Side-chain chemistry of a minibinder for a sugar metabolism transcriptional regulator

The starting design is a helical minibinder of 94 residues, modelled with its second and third helices lying against a sugar metabolism transcriptional regulator from Pseudomonadota. The target sequence may be just one domain of that protein. Nothing here is measured: all structures and outcomes are computed.

Target sequence: MILSELTGYLAEHGRVALKDLSYRFDASPDALRGMLATLERKGRIRRVEGGAACAATCSKCDPDAMETYEWLGQARPDADPSP

Starting design: SPRRRRRRTVRALRRLVREVRRLLRRFRREGDKEILYEIINEISDVLFEYVEDDEELDRLLRQAWEYKAQGNVRGILRTIRRIIRRIREIIRAN

The two are predicted to dock like this:
Amino acid sequence: MILSELTGYLAEHGRVALKDLSYRFDASPDALRGMLATLERKGRIRRVEGGAACAATCSKCDPDAMETYEWLGQARPDADPSP
Amino acid sequence: SPRRRRRRTVRALRRLVREVRRLLRRFRREGDKEILYEIINEISDVLFEYVEDDEELDRLLRQAWEYKAQGNVRGILRTIRRIIRRIREIIRAN
């Protein structure tokens, strides 16, 4: 499943730009935003703010230009409590 | 346990089908594209949580997001119907 592949890729690399994901998975950035929003709602990733610095110094900053996603957690064994 | 997980999955898929039908009726009345985006999000959230390896659902969900990126409302609607059909097949198999 694409969502599992995205999860694994982000877990491996920690922080990945949207444009790199678009290239890697051969998917439009808008389609990926939808899929990544799923992972975000599930608490697996977050969108990393890069736009604040860009907005301060760049002319007509495109919010998409600095769009990066960061992995937030490693899976624990879900089925069993630790003890 | 695997049995408890299967029961949770079937319950979640049944709820999803009901919710999507309700949202589709609302979309037909109101015409608001944001309702379609809500449907895709609801489907994606449930499938991510409860359905691990279904190649048809994976393809259809990717397709729904690509049609959204194109602004293709008819494509989105057609894809949602196919997703629901596949989900009902999964429910019946369990």

On binder helix 2, Phe48 nestles among the target's Leu3, Thr38, Leu39, Lys42 and Arg44. Its polar neighbours Asn41 and Asp45 engage target Arg41, Ser44 hydrogen-bonds to target Thr38, and Glu49 forms a salt bridge with target Lys42. On binder helix 3, Asp58 meets the beginning of the target chain, and Arg62 rests against target Ile2 and Met35. Further along, Trp65 covers the target's Ala31, Gly34 and Met35, Glu66 reaches target Ser28, and Ala69 lies against target Asp30. Each variant is made from the best design so far and compared with it.

The first variant carries E66R, and its predicted binding is weaker. In helix 3, the binder's Glu66 hydrogen-bonds to both the backbone and the side chain of Ser28, in a target loop, and leans on target Ala31. Arginine makes no lasting contact. A carboxylate accepts hydrogen bonds whereas the arginine side chain donates them, so the loop probably loses a suitable partner. Glu66 stays.

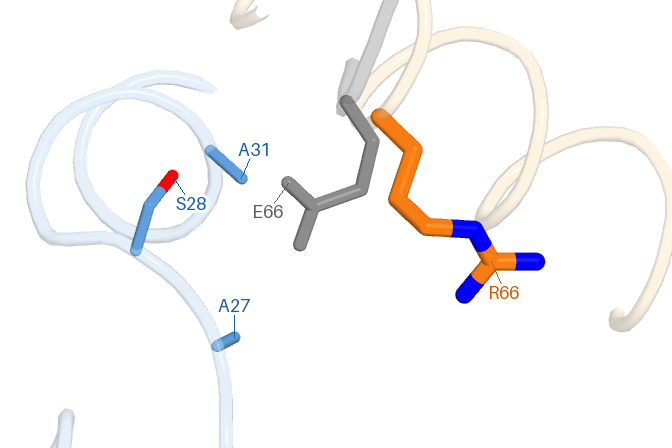
E66R is shown near target Ala27, Ser28 and Ala31, with the old side chain gray, the new one orange and the target's residues blue. Only one of the repeated predictions is pictured each time, with dashes for its possible hydrogen bonds; the text follows the consensus of the predictions, so the two can differ.

With D45N, in helix 2, predicted affinity falls sharply. Binder Asp45 lies against target Arg41 and Lys42, forming a salt bridge with the former and a backbone hydrogen bond with the latter. Asparagine manages only hydrogen bonding to Arg41, and the binder's Asn41 and Ser44 also lose their packing against the target. Since aspartate and asparagine are nearly the same size, the missing negative charge is the likely cause. The substitution is dropped.

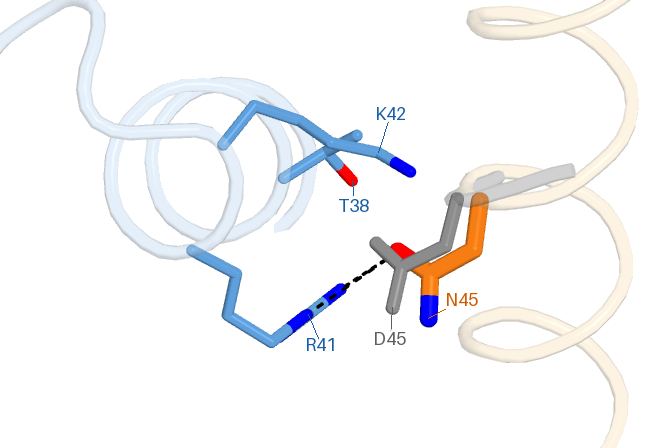
D45N is shown with target Thr38, Arg41 and Lys42.

F48Y, a turn further along the same helix, is predicted to be helpful. The tyrosine ring keeps the contacts that phenylalanine has with target Leu3, Thr38, Leu39 and Lys42, while simple packing against target Arg44 gives way to a hydrogen bond. Binder Glu49 also settles against target Lys42. The site has a hydrophobic core and a polar rim, which plausibly suits a ring tipped with a hydroxyl. This variant becomes the best design so far.

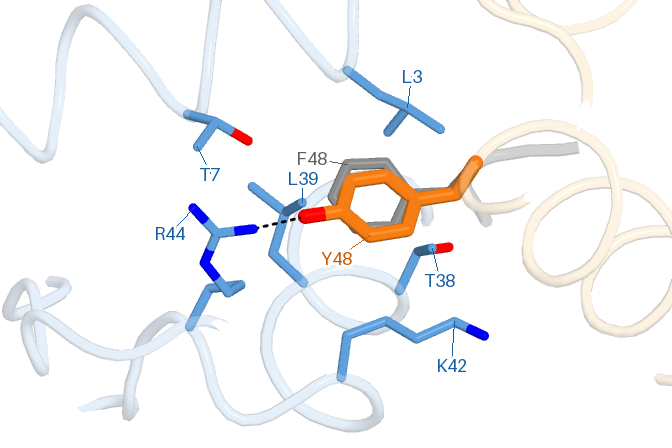
F48Y is shown among target Leu3, Thr7, Thr38, Leu39, Lys42 and Arg44.

At the same position, Y48K ranks worse. Lysine still reaches target Leu3 and Leu39, but gives up the contacts with Thr38, Lys42 and Arg44. Nearby, binder Ser44 loses its hydrogen bond to target Thr38, and binder Glu49 loses both its packing and its salt bridge with target Lys42. A thin, flexible chain probably fills the site less well than a ring, and its positive charge may be unwelcome beside the target's basic residues. Tyr48 is retained.

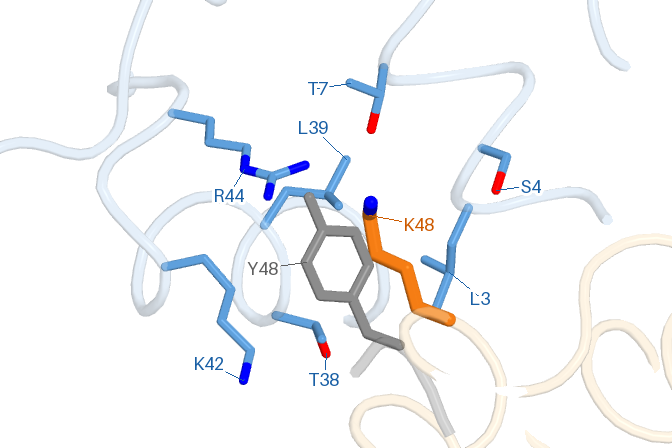
Y48K is shown with target Leu3, Thr38, Leu39, Lys42, Arg44 and their neighbours.

The E66D variant is inferior by the score. Aspartate keeps the charge of the binder's Glu66 but is one methylene group shorter. It makes no hydrogen bond to target Ser28 and only grazes target Ala31. Negative charge alone therefore seems insufficient here, because the carboxylate must also reach the loop. The glutamate remains.

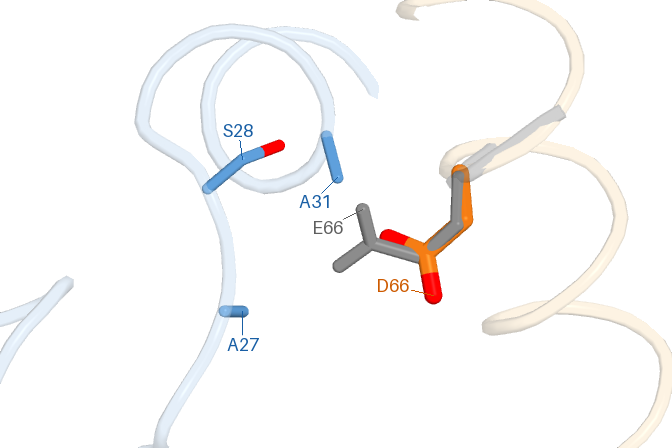
E66D is shown beside target Ala27, Ser28 and Ala31.

Predicted binding is stronger with I87L, in binder helix 4. Neither isoleucine nor leucine makes a persistent contact with the target, so the contacts do not explain the gain. Leucine generally favors helices more than the beta-branched isoleucine does, and it might improve the binder's own fold, but that is conjecture. The best design so far now carries F48Y and I87L.

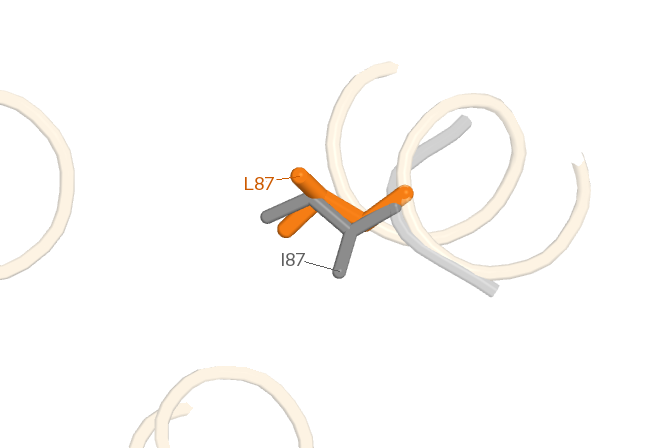
I87L is shown with no target residue close enough to be drawn.

E34A is predicted to be harmless, leaving the ranking about where it is. Although binder position 34 belongs to helix 2, neither glutamate nor alanine holds a contact with the target there. A residue can sit on a binding helix without being part of the interface. The substitution is not carried forward.

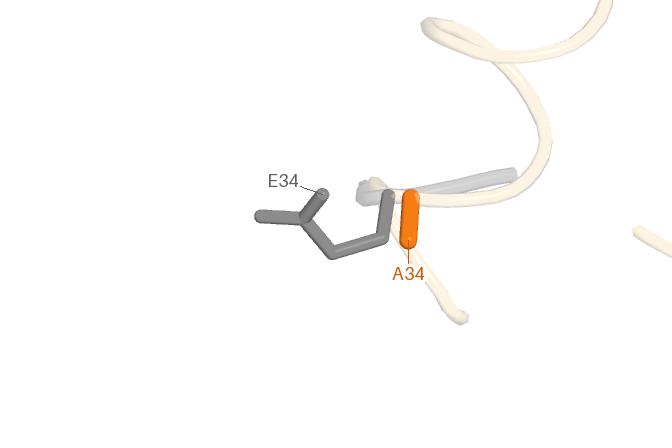
E34A is shown on the binder, with no target residue near enough to appear.

With E52R, predicted affinity is essentially unchanged. The binder's Glu52 lies in the loop between helices 2 and 3 and merely brushes target Met1. Arginine has similarly faint contact with target Met1 and Ser4. Reversing the charge seems to matter little at this edge of the interface, and the best design so far keeps Glu52.

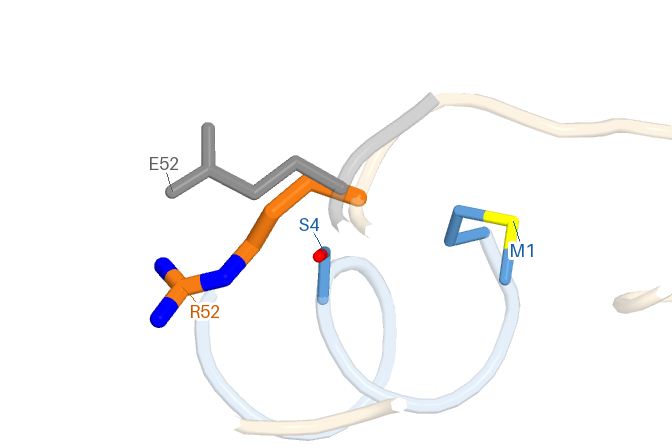
E52R is shown near target Met1 and Ser4.

The substitution E66A is predicted to be harmful. Alanine's methyl group cannot hydrogen-bond to target Ser28 and hardly reaches target Ala31. Binder Arg62 also loses a hydrogen bond that it makes to the backbone of target Phe25 in the best design so far. Arginine, aspartate and alanine all forfeit the bonds to Ser28 and all rank below glutamate, which suggests that binder position 66 needs both the length and the carboxylate. Glu66 is kept.

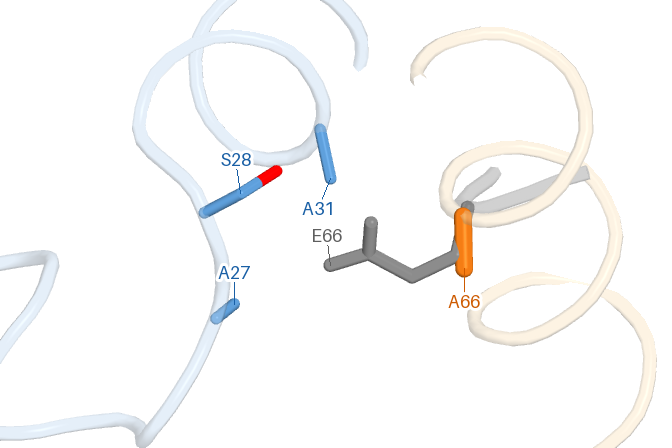
E66A is shown with target Ala27, Ser28 and Ala31.

D54L, in the loop before helix 3, ranks far worse. Both aspartate and leucine have only marginal contact with target Met1, so the direct contacts do not account for it. Elsewhere, binder Asp45 gains a backbone hydrogen bond to target Lys42, but other contacts of the best design so far disappear: the hydrogen bond from binder Asn41 to target Arg41, and the packing of binder Leu61 and Ala69 against target Leu3 and Asp30, respectively. Aspartate often stabilizes the start of a helix, so its removal may alter how the binder sits. The variant is set aside.

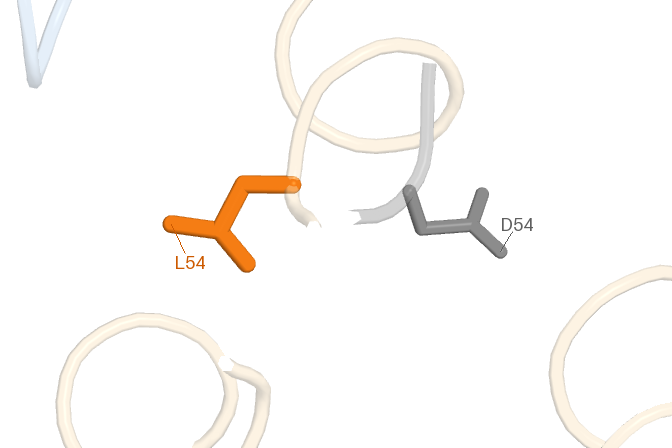
D54L is shown with the old binder laid onto the new pose and no target residue close enough to be drawn.

Predicted binding is much weaker with D58M. Early in helix 3, binder Asp58 fits against target Met1 and Ile2 and hydrogen-bonds to the backbone of Ile2. Methionine touches target Met1 and Leu3 but lacks that bond, and binder Leu61 loses its own contact with Leu3. Binder Arg62 trades target Ile2 for Met35 and the backbone of Asp26, while binder Asp45 gains a backbone hydrogen bond to target Lys42. These new contacts apparently cannot replace a polar anchor at the start of the target chain, and Asp58 stays.

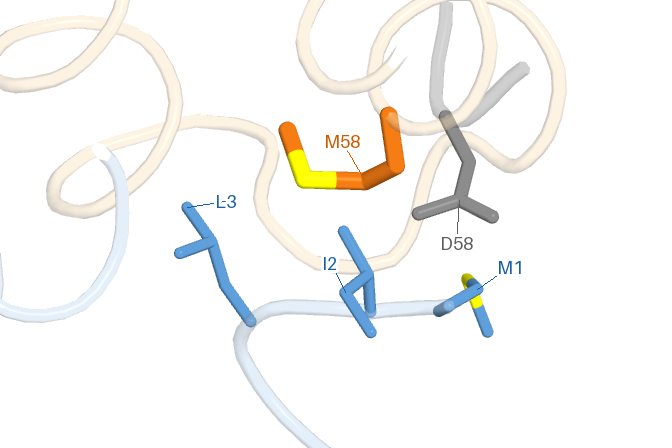
D58M is shown against target Met1, Ile2 and Leu3.

The D53N variant ranks about level with the best design so far. Either side chain at this binder loop position only skims target Met1. The same exchange of acid for amide is very costly at binder position 45, where it removes a salt bridge, so the value of a charge appears to depend on its partners. D53N is not adopted.

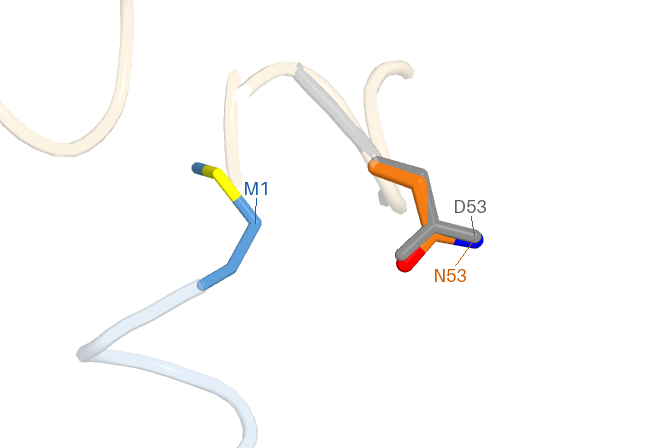
D53N is shown next to target Met1.

D58Y makes predicted affinity fall steeply. Tyrosine spreads over target Met1, Ile2 and Leu3, yet the hydrogen bond to the Ile2 backbone is gone. As with methionine, binder Leu61 parts from target Leu3, and binder Arg62 shifts from target Ile2 to Asp26 and Met35. Binder Asn41 also loses its hydrogen bond to target Arg41. Both larger side chains probably remove an anchor while crowding their neighbours, so touching more of the target need not help. Asp58 is again retained.

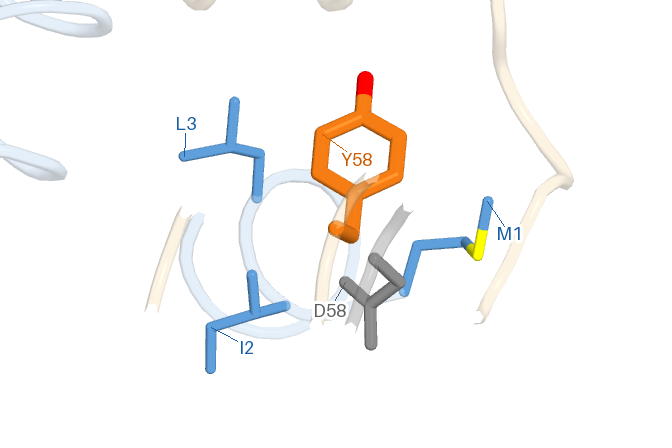
D58Y is shown with target Met1, Ile2 and Leu3.

W65T, in helix 3, is greatly inferior by the score. The binder's Trp65 lies across Ala31, Gly34 and Met35 on a target helix, where the small alanine and glycine leave room for a broad ring. Threonine reaches only Ala31, and the hydrogen bond between binder Asn41 and target Arg41 is lost as well. The short side chain probably leaves too much of this nonpolar patch uncovered. The substitution is discarded.

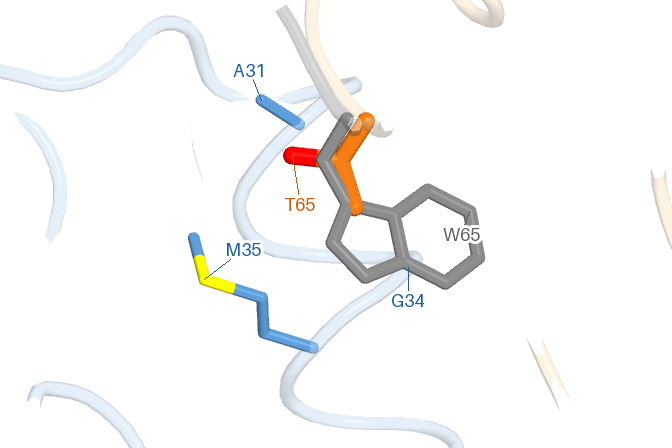
W65T is shown facing target Ala31, Gly34 and Met35.

With W65F, predicted affinity rises. Phenylalanine covers target Ala31, Gly34 and Met35, as tryptophan does. Binder Asn41 loses its hydrogen bond to target Arg41 here too, so that loss alone is unlikely to explain the result with threonine. The contacts do not show why phenylalanine outranks tryptophan, though the smaller ring may fit the patch more easily. W65F joins F48Y and I87L in the best design so far.

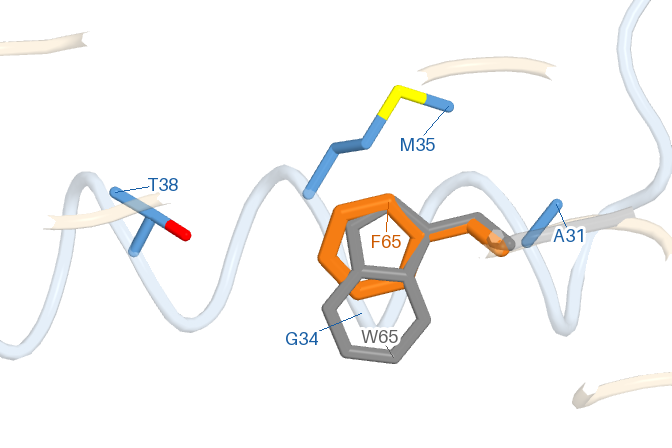
W65F is shown with target Ala31, Gly34, Met35 and Thr38.

Y48K, now made in the design containing Phe65, is predicted to be very harmful. Lysine again keeps only target Leu3 and Leu39. Binder Ser44 loses its hydrogen bond to target Thr38, and binder Asp45 and Glu49 no longer press against target Lys42, although binder Asn41 regains its hydrogen bond to target Arg41. The penalty is larger than before, for no reason that the contacts make clear, but both results point to the value of a ring here. Tyr48 remains.

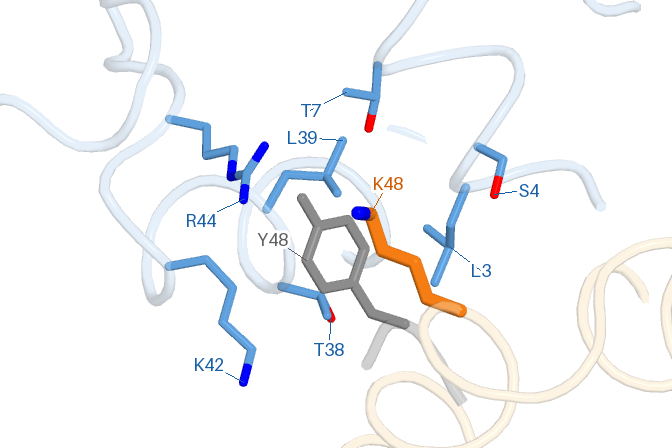
Y48K is shown amid target residues including Leu3, Thr38, Leu39, Lys42 and Arg44.

The best design overall combines F48Y, W65F and I87L. It ranks far better than the starting design, and its interface is predicted with confidence.

Final design: SPRRRRRRTVRALRRLVREVRRLLRRFRREGDKEILYEIINEISDVLYEYVEDDEELDRLLRQAFEYKAQGNVRGILRTIRRIIRRLREIIRAN

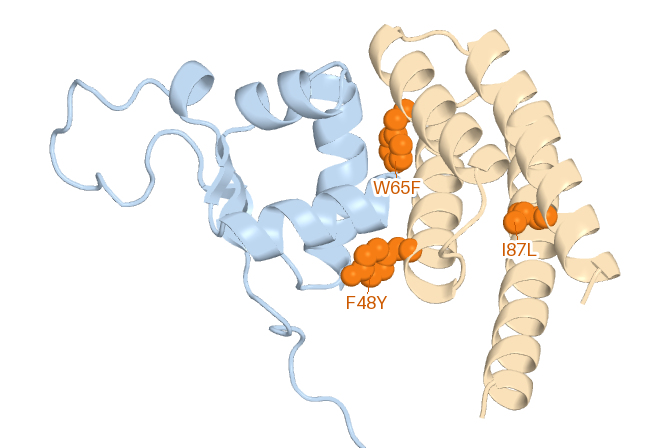
The whole final complex is shown with the target pale blue, the binder pale orange and the side chains that differ from the start as orange spheres.

For this target, the predictions favor an aromatic side chain on each binding helix. Tyrosine does best of those tried at binder position 48, where it lies against target Leu3 and Leu39 and hydrogen-bonds to Arg44. Phenylalanine does best at position 65, over the target's Ala31, Gly34 and Met35. Around these rings, the predictions favor precisely placed acids on the binder: Asp45 for target Arg41, Asp58 for the backbone of target Ile2, and Glu66, with its longer reach, for target Ser28. They also prefer Asp54 and Leu87 in the binder, although these have little or no contact with the target, and they are indifferent to the substitutions tried at binder positions 34, 52 and 53. The changes to avoid, by these predictions, are neutralizing position 45, putting lysine at 48 or leucine at 54, adding hydrophobic bulk at 58, replacing the ring at 65 with a small side chain, and shortening, removing or reversing the charge of the acid at 66.